Minibinder mutations against RecX

The target was RecX from Thermotogota, a member of a family that regulates the recombination protein RecA. The sequence used may represent a single domain.

Target sequence: MVYRYRKKIDPDSESDAFKYASKLFKYRMRSEAEMKKRLLERGFSEECVQRVMEKLKEKGFVDDEKFSYLFAYDELTLRNHGPRIIKSKLKALGVNEEIIEKSLKKVLEEVDLEDVIKKLLKKASENPREYLFRRGFDPGILNEIDYGGE

The site was a largely helical surface, where the target's Phe18, Phe25, Met29 and Phe61 formed a hydrophobic patch bordered by Lys19, Lys26 and Arg28. The starting binder had 71 residues in three helices. It laid helix 1 along the patch, while helices 2 and 3 added mostly polar contacts.

Starting binder: SKKYIELLLKLIELLLQLQQLERITKSPEVKAEIKAVLKEVRKMDDDVKEAIKIVEEQVEASTKAIKKNPQ

Folding the sequences together gives this model.
Amino acid sequence: MVYRYRKKIDPDSESDAFKYASKLFKYRMRSEAEMKKRLLERGFSEECVQRVMEKLKEKGFVDDEKFSYLFAYDELTLRNHGPRIIKSKLKALGVNEEIIEKSLKKVLEEVDLEDVIKKLLKKASENPREYLFRRGFDPGILNEIDYGGE
Amino acid sequence: SKKYIELLLKLIELLLQLQQLERITKSPEVKAEIKAVLKEVRKMDDDVKEAIKIVEEQVEASTKAIKKNPQ
């Protein structure tokens, strides 16, 4: 078995930083904070990371408004996580609160939330209000939707 | 050189656009097709990066040989 050793990088190589950034974008967009963190952790200097981040933002590859919207959309529609969980995750990814609130407002206007809740409640076994809370939803939403035969 | 970086930047652009399109597409059949294209583009991205690595390794080896035996 042949072991591969990680190649030492030049901390000031913008070319190497762009190659590493392209690996990070392979499967999803990233927040500005995550991209900067990952580049620094890889060993690139702060000056190199600053220049690379400026170029990535200029190209629109790093854009926290766009990232926040896409992340929130995916969390709601694919993972059925409610706004409380989405906000917590976006804060952990370093997205500022104004952007998070704007993104959540936009996603909630575009997604049929009642449909998401109804599908989610088909999986609940006993306590719909507790189940929704654990999924990051305000349980009071049950008063606003017709799922119990009104 | 700088030309392969431009290629990497265009691959990033394509990947991000396809990822966004896949997420907002409603049709399950179209969504599945976009996922299949993404898988192929990701494989192509891997191949391009491997090719760049091979070229860079050859250039580095040639540079070392020249420095050891200057003319």
């Amino acid at each position: 078995m042949v072991y591969r050793y990680r190649k030492k990088i030049d901390p000031d190589s913008e070319s190497d930083a762009f190659k590493y950034a392209s690996k990070l974008f392979k499967y999803r967009m990233r927040s500005e904070a995550e991209m900067k963190k990952r580049l620094l952790e890889r060993g690139f200097s702060e000056e190199c990371v600053q220049r690379v981040m400026e170029k990535l933002k200029e190209k629109g590859f790093v854009d926290d408004e766009k990232f926040s919207y896409l992340f929130a959309y995916d969390e709601l529609t694919l993972r059925n996580h409610g706004p409380r969980i989405i906000k917590s995750k976006l804060k952990a990814l370093g997205v500022n609160e104004e952007i998070i609130e704007k993104s959540l407002k936009k996603v909630l206007e575009e997604v049929d939330l009642e449909d998401v809740i109804k599908k989610l409640l088909k999986k609940a076994s006993e306590n719909p209000r507790e189940y929704l809370f654990r999924r990051g939803f305000d349980p009071g939403i049950l008063n606003e939707i017709d799922y119990g035969g009104e | 050189s700088k030309k392969y970086i431009e290629l990497l930047l265009k691959l990033i652009e394509l990947l991000l656009q396809l990822q966004q399109l896949e997420r907002i597409t409603k049709s399950p059949e179209v969504k599945a097709e976009i996922k299949a294209v993404l898988k192929e583009v990701r494989k192509m991205d891997d191949d391009v990066k491997e090719a760049i690595k091979i070229v860079e390794e050859q250039v580095e080896a040639s540079t070392k040989a020249i420095k050891k035996n200057p003319q």

All structures and changes in binding came from computation, and none was measured. Each trial mutated the current lead, initially the starting binder, and was compared with it.

The first trial was Glu56→Arg, in binder helix 3. Predicted verdict: a large loss. The glutamate had formed a salt bridge with target Lys19, though it also lay near the like-charged target Asp16. The variant could not be placed reliably on the target. Facing a lysine with another positive charge may have been the problem, and the mutation was dropped.

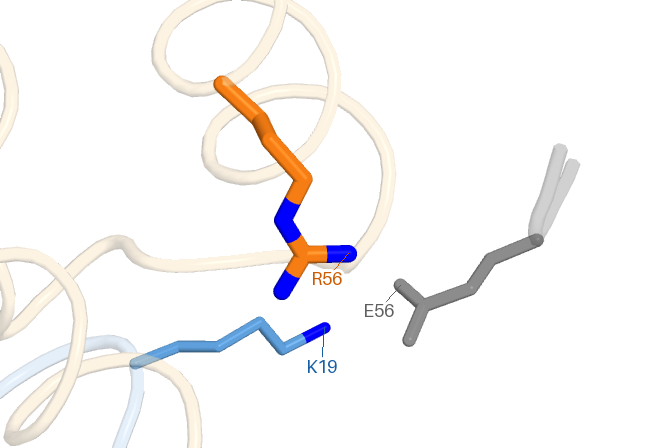
Glu56→Arg near target Lys19, overlaid on the earlier pose, with the old side chain gray, the new one orange and target residues blue. These views use one predicted model apiece and draw its polar contacts as dashes; the text goes by what most predictions agree on, which may be fewer bonds.

The modelled interface after Val37→Ser, in helix 2, was plausibly more stable. Neither side chain made lasting contact with the target, so the contacts did not explain the gain. This variant became the current lead.

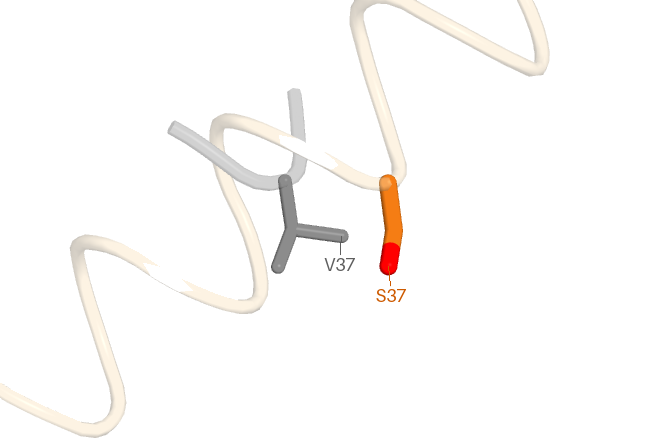
Val37→Ser, with no target residue close enough to draw.

Per the model, Tyr4→Ile, Glu13→Leu and Glu56→Ile together probably impaired recognition severely. Binder Tyr4 had grazed target Ser15, Glu13 had rested against target Phe61, and Glu56 had paired with target Lys19. With all three aliphatic, no dependable binding arrangement emerged. The loss could not be assigned to any one mutation, and none was kept.

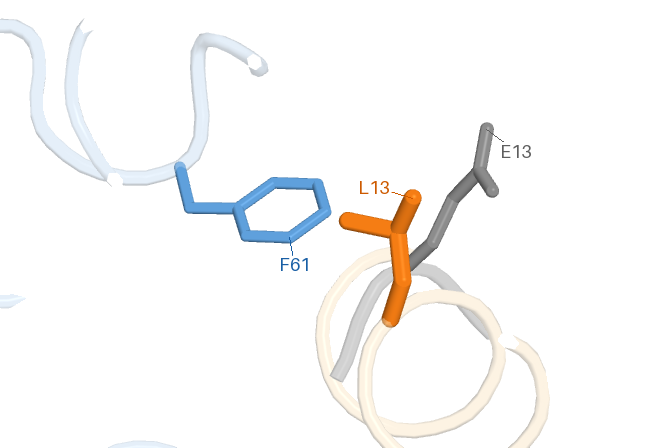
Glu13→Leu beside target Phe61, overlaid on the earlier pose.

Under Ile52→Val, in helix 3, the interface was predicted to become neither stronger nor weaker. The shorter side chain no longer reached target Lys19. Binder Glu56 also lost both its salt bridge to that lysine and its unfavorable closeness to target Asp16. The bridge therefore looked dispensable, suggesting that its removal was not the whole story in the first trial. The current lead stayed.

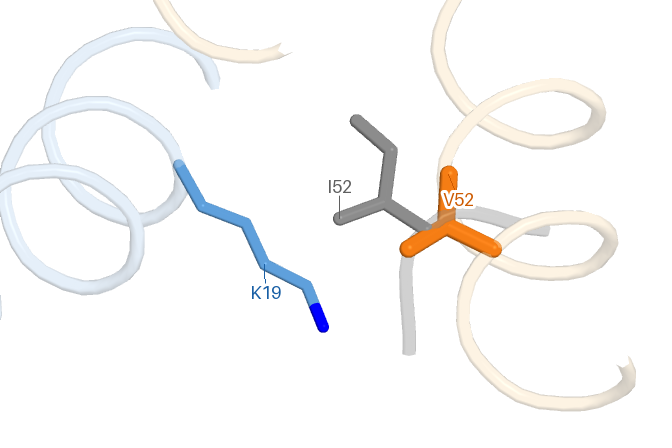
Ile52→Val beside target Lys19.

In the Arg42→Gln variant, the computed interaction was greatly weakened. Yet this helix 2 glutamine did what the arginine had done, hydrogen bonding to the backbone of target Lys26 and lying against Lys26 and Tyr27. Arginine's length or charge may have mattered, but the contacts did not show how. Arginine was retained.

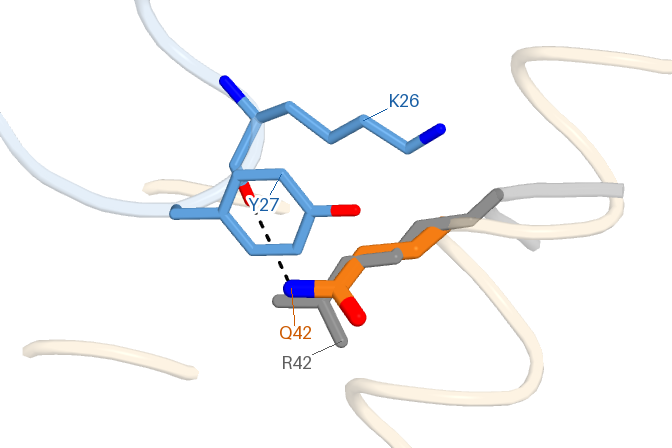
Arg42→Gln beside target Lys26 and Tyr27.

With Ala51→Gln and Gln58→Leu, both in helix 3, predicted binding was poorer. Neither position engaged the target consistently before or after, leaving the loss unexplained. The pair was set aside.

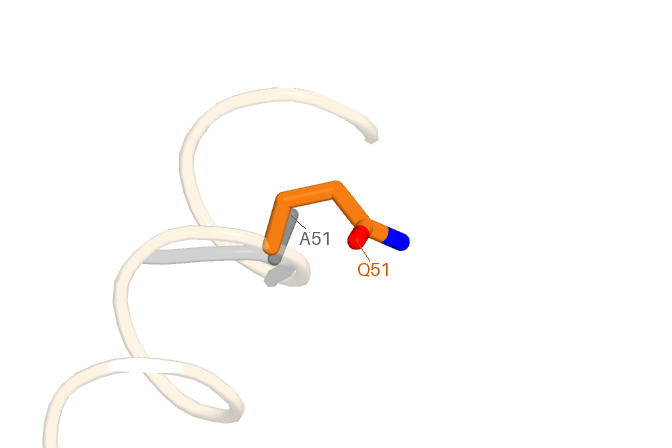
Ala51→Gln, with no target residue close enough to draw.

Next came Leu15→Asn, Glu33→Ser and Ala51→Gln. Predicted verdict: a gain. In helix 1, the leucine had brushed target Ser22, Phe25 and Lys26, and the asparagine brushed only the last two. Binder positions 33 and 51 had no persistent contacts. Binder Gln19 gained a hydrogen bond to the backbone of target Arg28, while Ile5, Leu9 and Ile12 lost some packing. A polar residue may have suited the rim of the patch, but no mutation was isolated. All three entered the current lead.

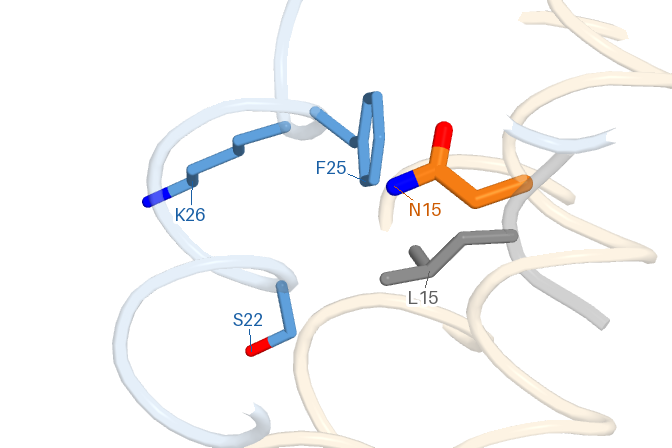
Leu15→Asn near target Ser22, Phe25 and Lys26.

The modelled interface after Thr25→Ala, in a binder loop, was plausibly as stable as before. Neither residue engaged the target, and a hydrogen bond gained between binder Gln20 and target Lys66 brought no evident benefit. The mutation was not kept.

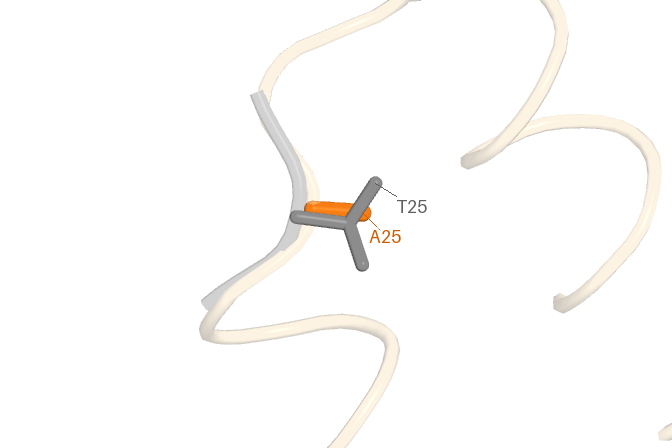
Thr25→Ala, with the old binder overlaid on the new pose and no target residue close enough to draw.

Per the model, Ile5→Glu, early in helix 1, probably impaired recognition badly. The isoleucine had sat against target Ser15, and the glutamate hydrogen bonded to it instead. That bond likely did not repay the cost of placing a charge at the edge of the hydrophobic patch, near target Phe18 and the acidic Glu14. Isoleucine stayed.

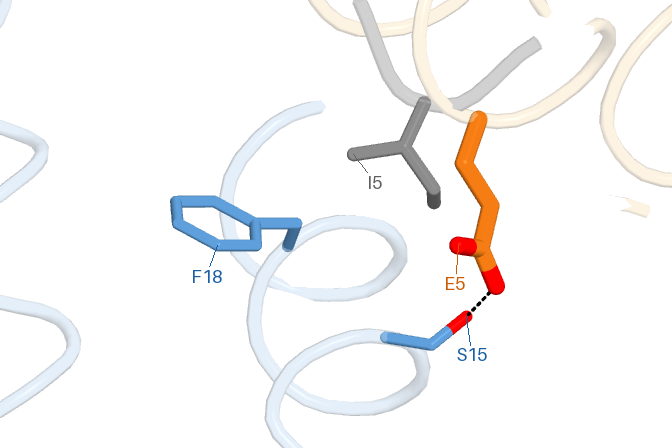
Ile5→Glu near target Ser15 and Phe18.

Under Leu21→Asn and Ile52→Val, the interface was predicted to become stronger. Binder position 21, in helix 1, made no sustained contact either way, and position 52 again let go of target Lys19. The binder shifted, bringing its Ile5, Leu9 and Asn15 against target Glu14, Lys55 and Lys26, respectively. Binder Gln19 lost its contacts with target Tyr27 and Arg28, and Asp45 its hydrogen bond to target Ser22. Helix 1 may have been better seated overall. The valine alone had been neutral in an earlier background, but the asparagine was never tested alone. Both joined the current lead.

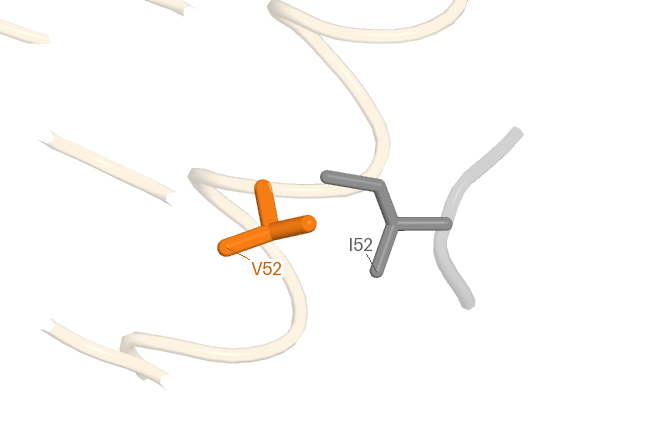
Ile52→Val, with the old binder overlaid on the new pose and no target residue close enough to draw.

In the Gln58→Leu variant, the computed interaction was strengthened. The position still had no regular contact with the target, and binder Asp46 lost a salt bridge to target Lys19, so the contacts offered no explanation. The same mutation had been part of a losing pair, a reminder that a combined result does not judge each member. It was carried into the current lead.

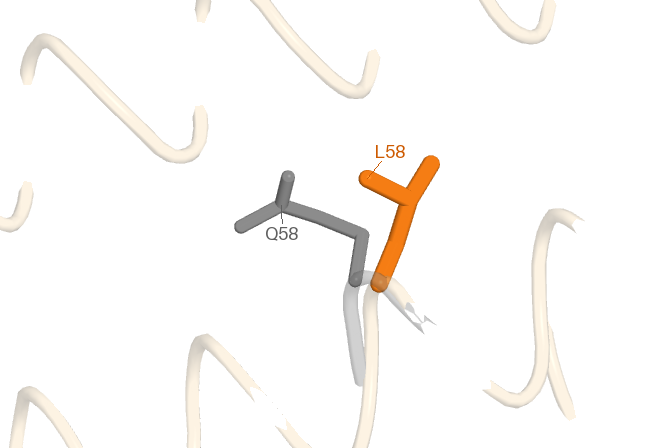
Gln58→Leu, with no target residue close enough to draw.

With Asn15→Leu, Gln51→Thr and Val52→Glu, predicted binding was far poorer. In the current lead, binder Asn15 lay against target Lys26 and Gln51 hydrogen bonded to it, while Val52 was not in contact. The variant found no convincing position on the target. Disturbing two partners of that lysine may have contributed, as may the new charge. All three were discarded.

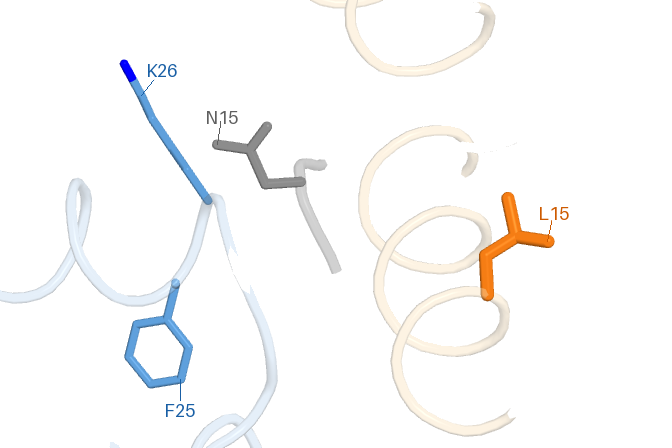
Asn15→Leu near target Phe25 and Lys26, overlaid on the earlier pose.

Leu11→Phe, Leu16→Gln and Gln19→Ile followed, all in helix 1. Predicted verdict: a loss. The phenylalanine settled against target Ser22 and Lys26, where leucine had only skimmed Ser22. Binder Gln16 stayed against target Phe61 and bonded to its backbone, but gave up the leucine's packing with Phe25 and Met29. Binder Ile19, having no polar side chain, lost the hydrogen bonds to the backbone of target Phe25 and Lys26. Binder Gln51 also released that lysine. The sacrificed contacts probably outweighed the new ones, and the set was rejected.

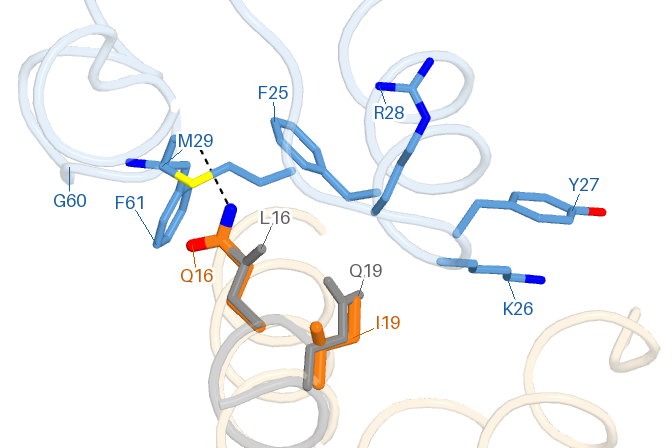
Gln19→Ile and Leu16→Gln near target Phe25, Lys26, Tyr27, Arg28, Met29 and Phe61.

The modelled interface after Ile5→Val, Glu13→Lys and Gln51→Asn was plausibly much less stable. Binder Val5 kept target Ser15 and Phe18 but lost Glu14, and Lys13 still leaned on target Phe61. Both the shorter Asn51 and the unmutated binder Val41 lost hold of target Lys26. Gains elsewhere, including binder Gln19 reaching target Tyr27 and Arg28, did not compensate. Shorter side chains or added positive charge near a basic site could have been responsible. None was kept.

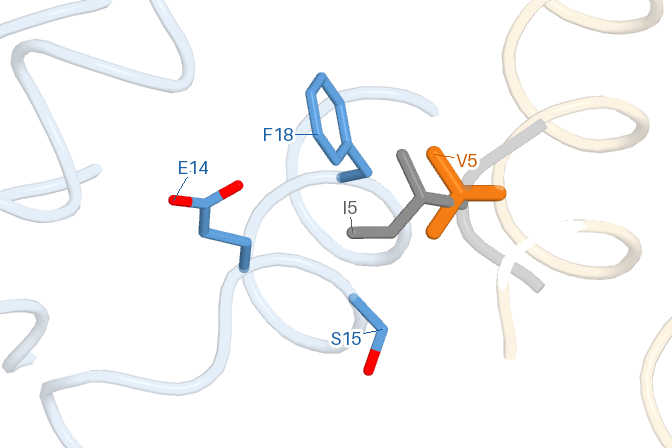
Ile5→Val beside target Glu14, Ser15 and Phe18.

Per the model, Ser1→Ile, Gln19→Arg and Val41→Met probably impaired recognition sharply. The new N-terminal isoleucine only grazed target Ser15. Binder Arg19 bonded to the target backbone at Lys26 and Tyr27 instead of Phe25 and Lys26, and lay against Tyr27. In helix 2, Met41 kept its backbone hydrogen bond to target Lys26, but both it and binder Arg42 stopped packing against that residue. The longer side chains may have spoiled the fit around the lysine. The current lead was unchanged.

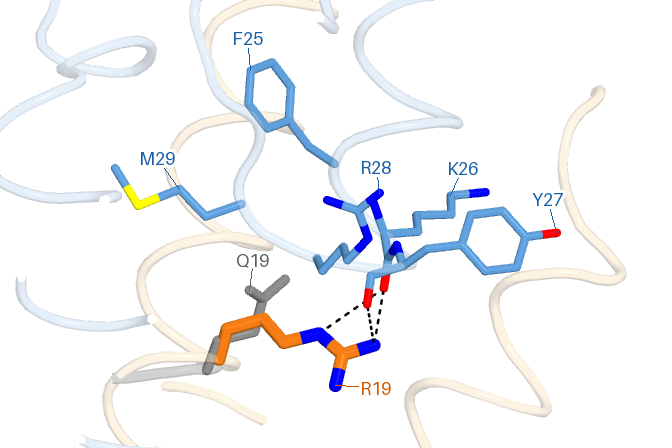
Gln19→Arg near target Phe25, Lys26, Tyr27, Arg28 and Met29.

Under Leu9→Val, Leu16→Glu and Gln19→Arg, the interface was predicted to become much weaker. Binder Leu9 had covered target Phe18, Lys55 and Phe61, Leu16 had covered Phe25, Met29 and Phe61, and Gln19 had gripped the target backbone. No trustworthy complex was obtained. Burying a charge in the patch while shrinking another hydrophobic side chain was a likely cause, though the effects could not be separated. The set was dropped.

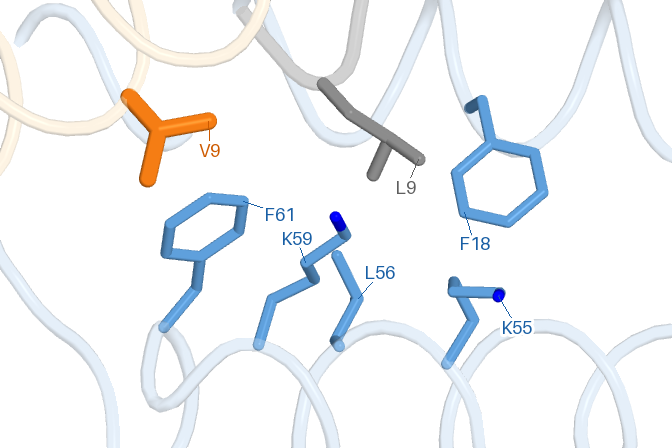
Leu9→Val near target Phe18, Lys55, Leu56, Lys59 and Phe61, overlaid on the earlier pose.

In the Leu9→Pro variant, the computed interaction was greatly weakened. Proline kept target Phe61 and met Lys59, but lost Phe18 and Lys55. Binder Tyr4, Ile5 and Glu13 also shed contacts. Proline cannot donate a helical backbone hydrogen bond, so it probably distorted helix 1 as well as covering less of the patch. Leucine stayed.

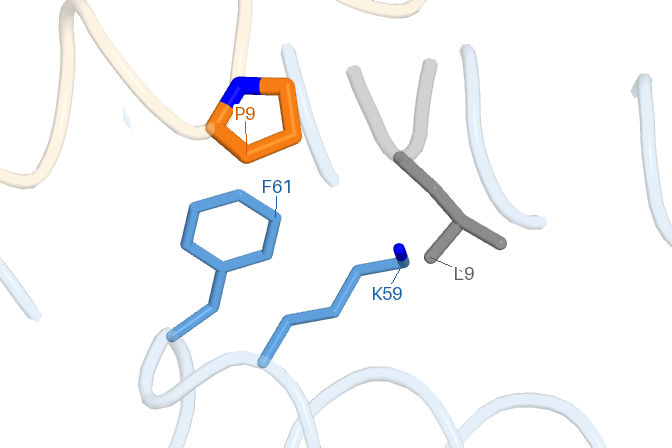
Leu9→Pro near target Lys59 and Phe61, with the old binder overlaid on the new pose.

With Gln19→Glu, predicted binding was far poorer. The hydrogen bonds to the backbone of target Phe25 and Lys26 vanished, and the binder adopted a different pose, in which the glutamate paired with target Lys55. Glutamate is shaped like glutamine but cannot donate hydrogen bonds to backbone carbonyls, which likely cost the binder an anchor. The mutation was rejected.

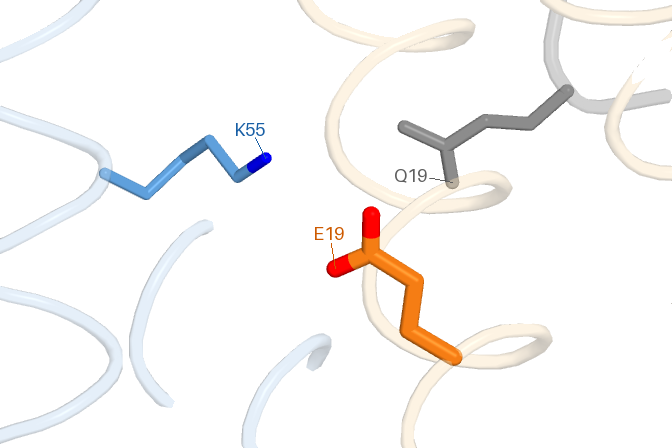
Gln19→Glu near target Lys55, with the old binder overlaid on the new pose.

Val41→Ile was paired with Gln51→Ser. Predicted verdict: neutral. Binder Ile41 preserved both the backbone hydrogen bond and the packing with target Lys26, while Ser51 lost the glutamine's hydrogen bond to it. That bond appeared expendable, unless the isoleucine offset its loss. The current lead stayed.

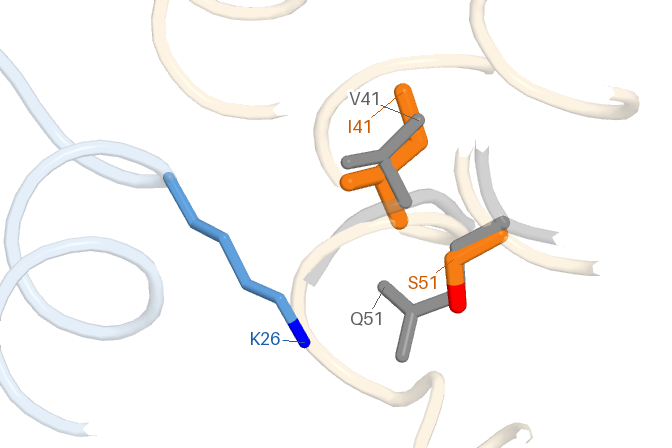
Val41→Ile and Gln51→Ser near target Lys26.

The best design was the one reached with Gln58→Leu, which also carried Leu15→Asn, Leu21→Asn, Glu33→Ser, Val37→Ser, Ala51→Gln and Ile52→Val. It was predicted to bind far better than the starting binder, with a confidently modelled interface.

Final binder: SKKYIELLLKLIELNLQLQQNERITKSPEVKASIKASLKEVRKMDDDVKEQVKIVEELVEASTKAIKKNPQ

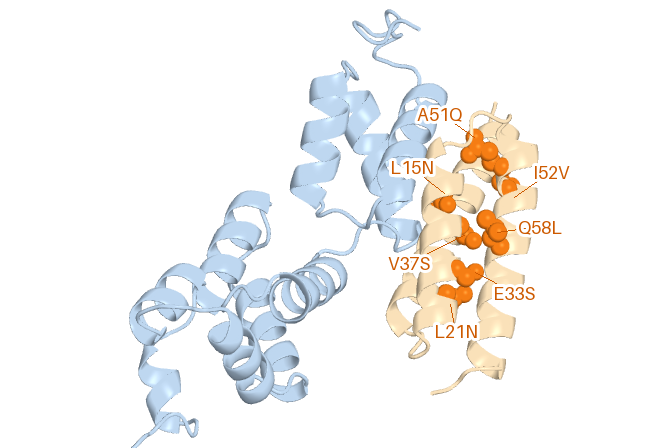
The final complex, with the target pale blue, the binder pale orange and side chains differing from the start as orange spheres.

Overall, the predictions favored a hydrophobic stripe on an unbroken helix 1, with binder Ile5, Leu8, Leu9, Ile12 and Leu16 covering target Phe18, Phe25, Met29 and Phe61. They favored the neutral amide of binder Gln19 for bonding to the target backbone at Phe25 and Lys26. Around target Lys26 and Tyr27, they favored arginine at binder position 42 and valine, or perhaps isoleucine, at 41. Binder Asn15 and Gln51 also met that lysine, and Arg23, never varied, paired with target Asp74. The gains came from mutations at the rim or away from the interface, leaving these core residues intact.

The predictions disfavored glutamate at binder positions 5 and 19, proline at 9, glutamine at 42 and arginine at 56. Polar residues at 16, and isoleucine or arginine at 19, also fared poorly, though only combinations tested them. A new hydrogen bond or salt bridge did not appear to make up for lost hydrophobic packing or a lost grip on the target's backbone.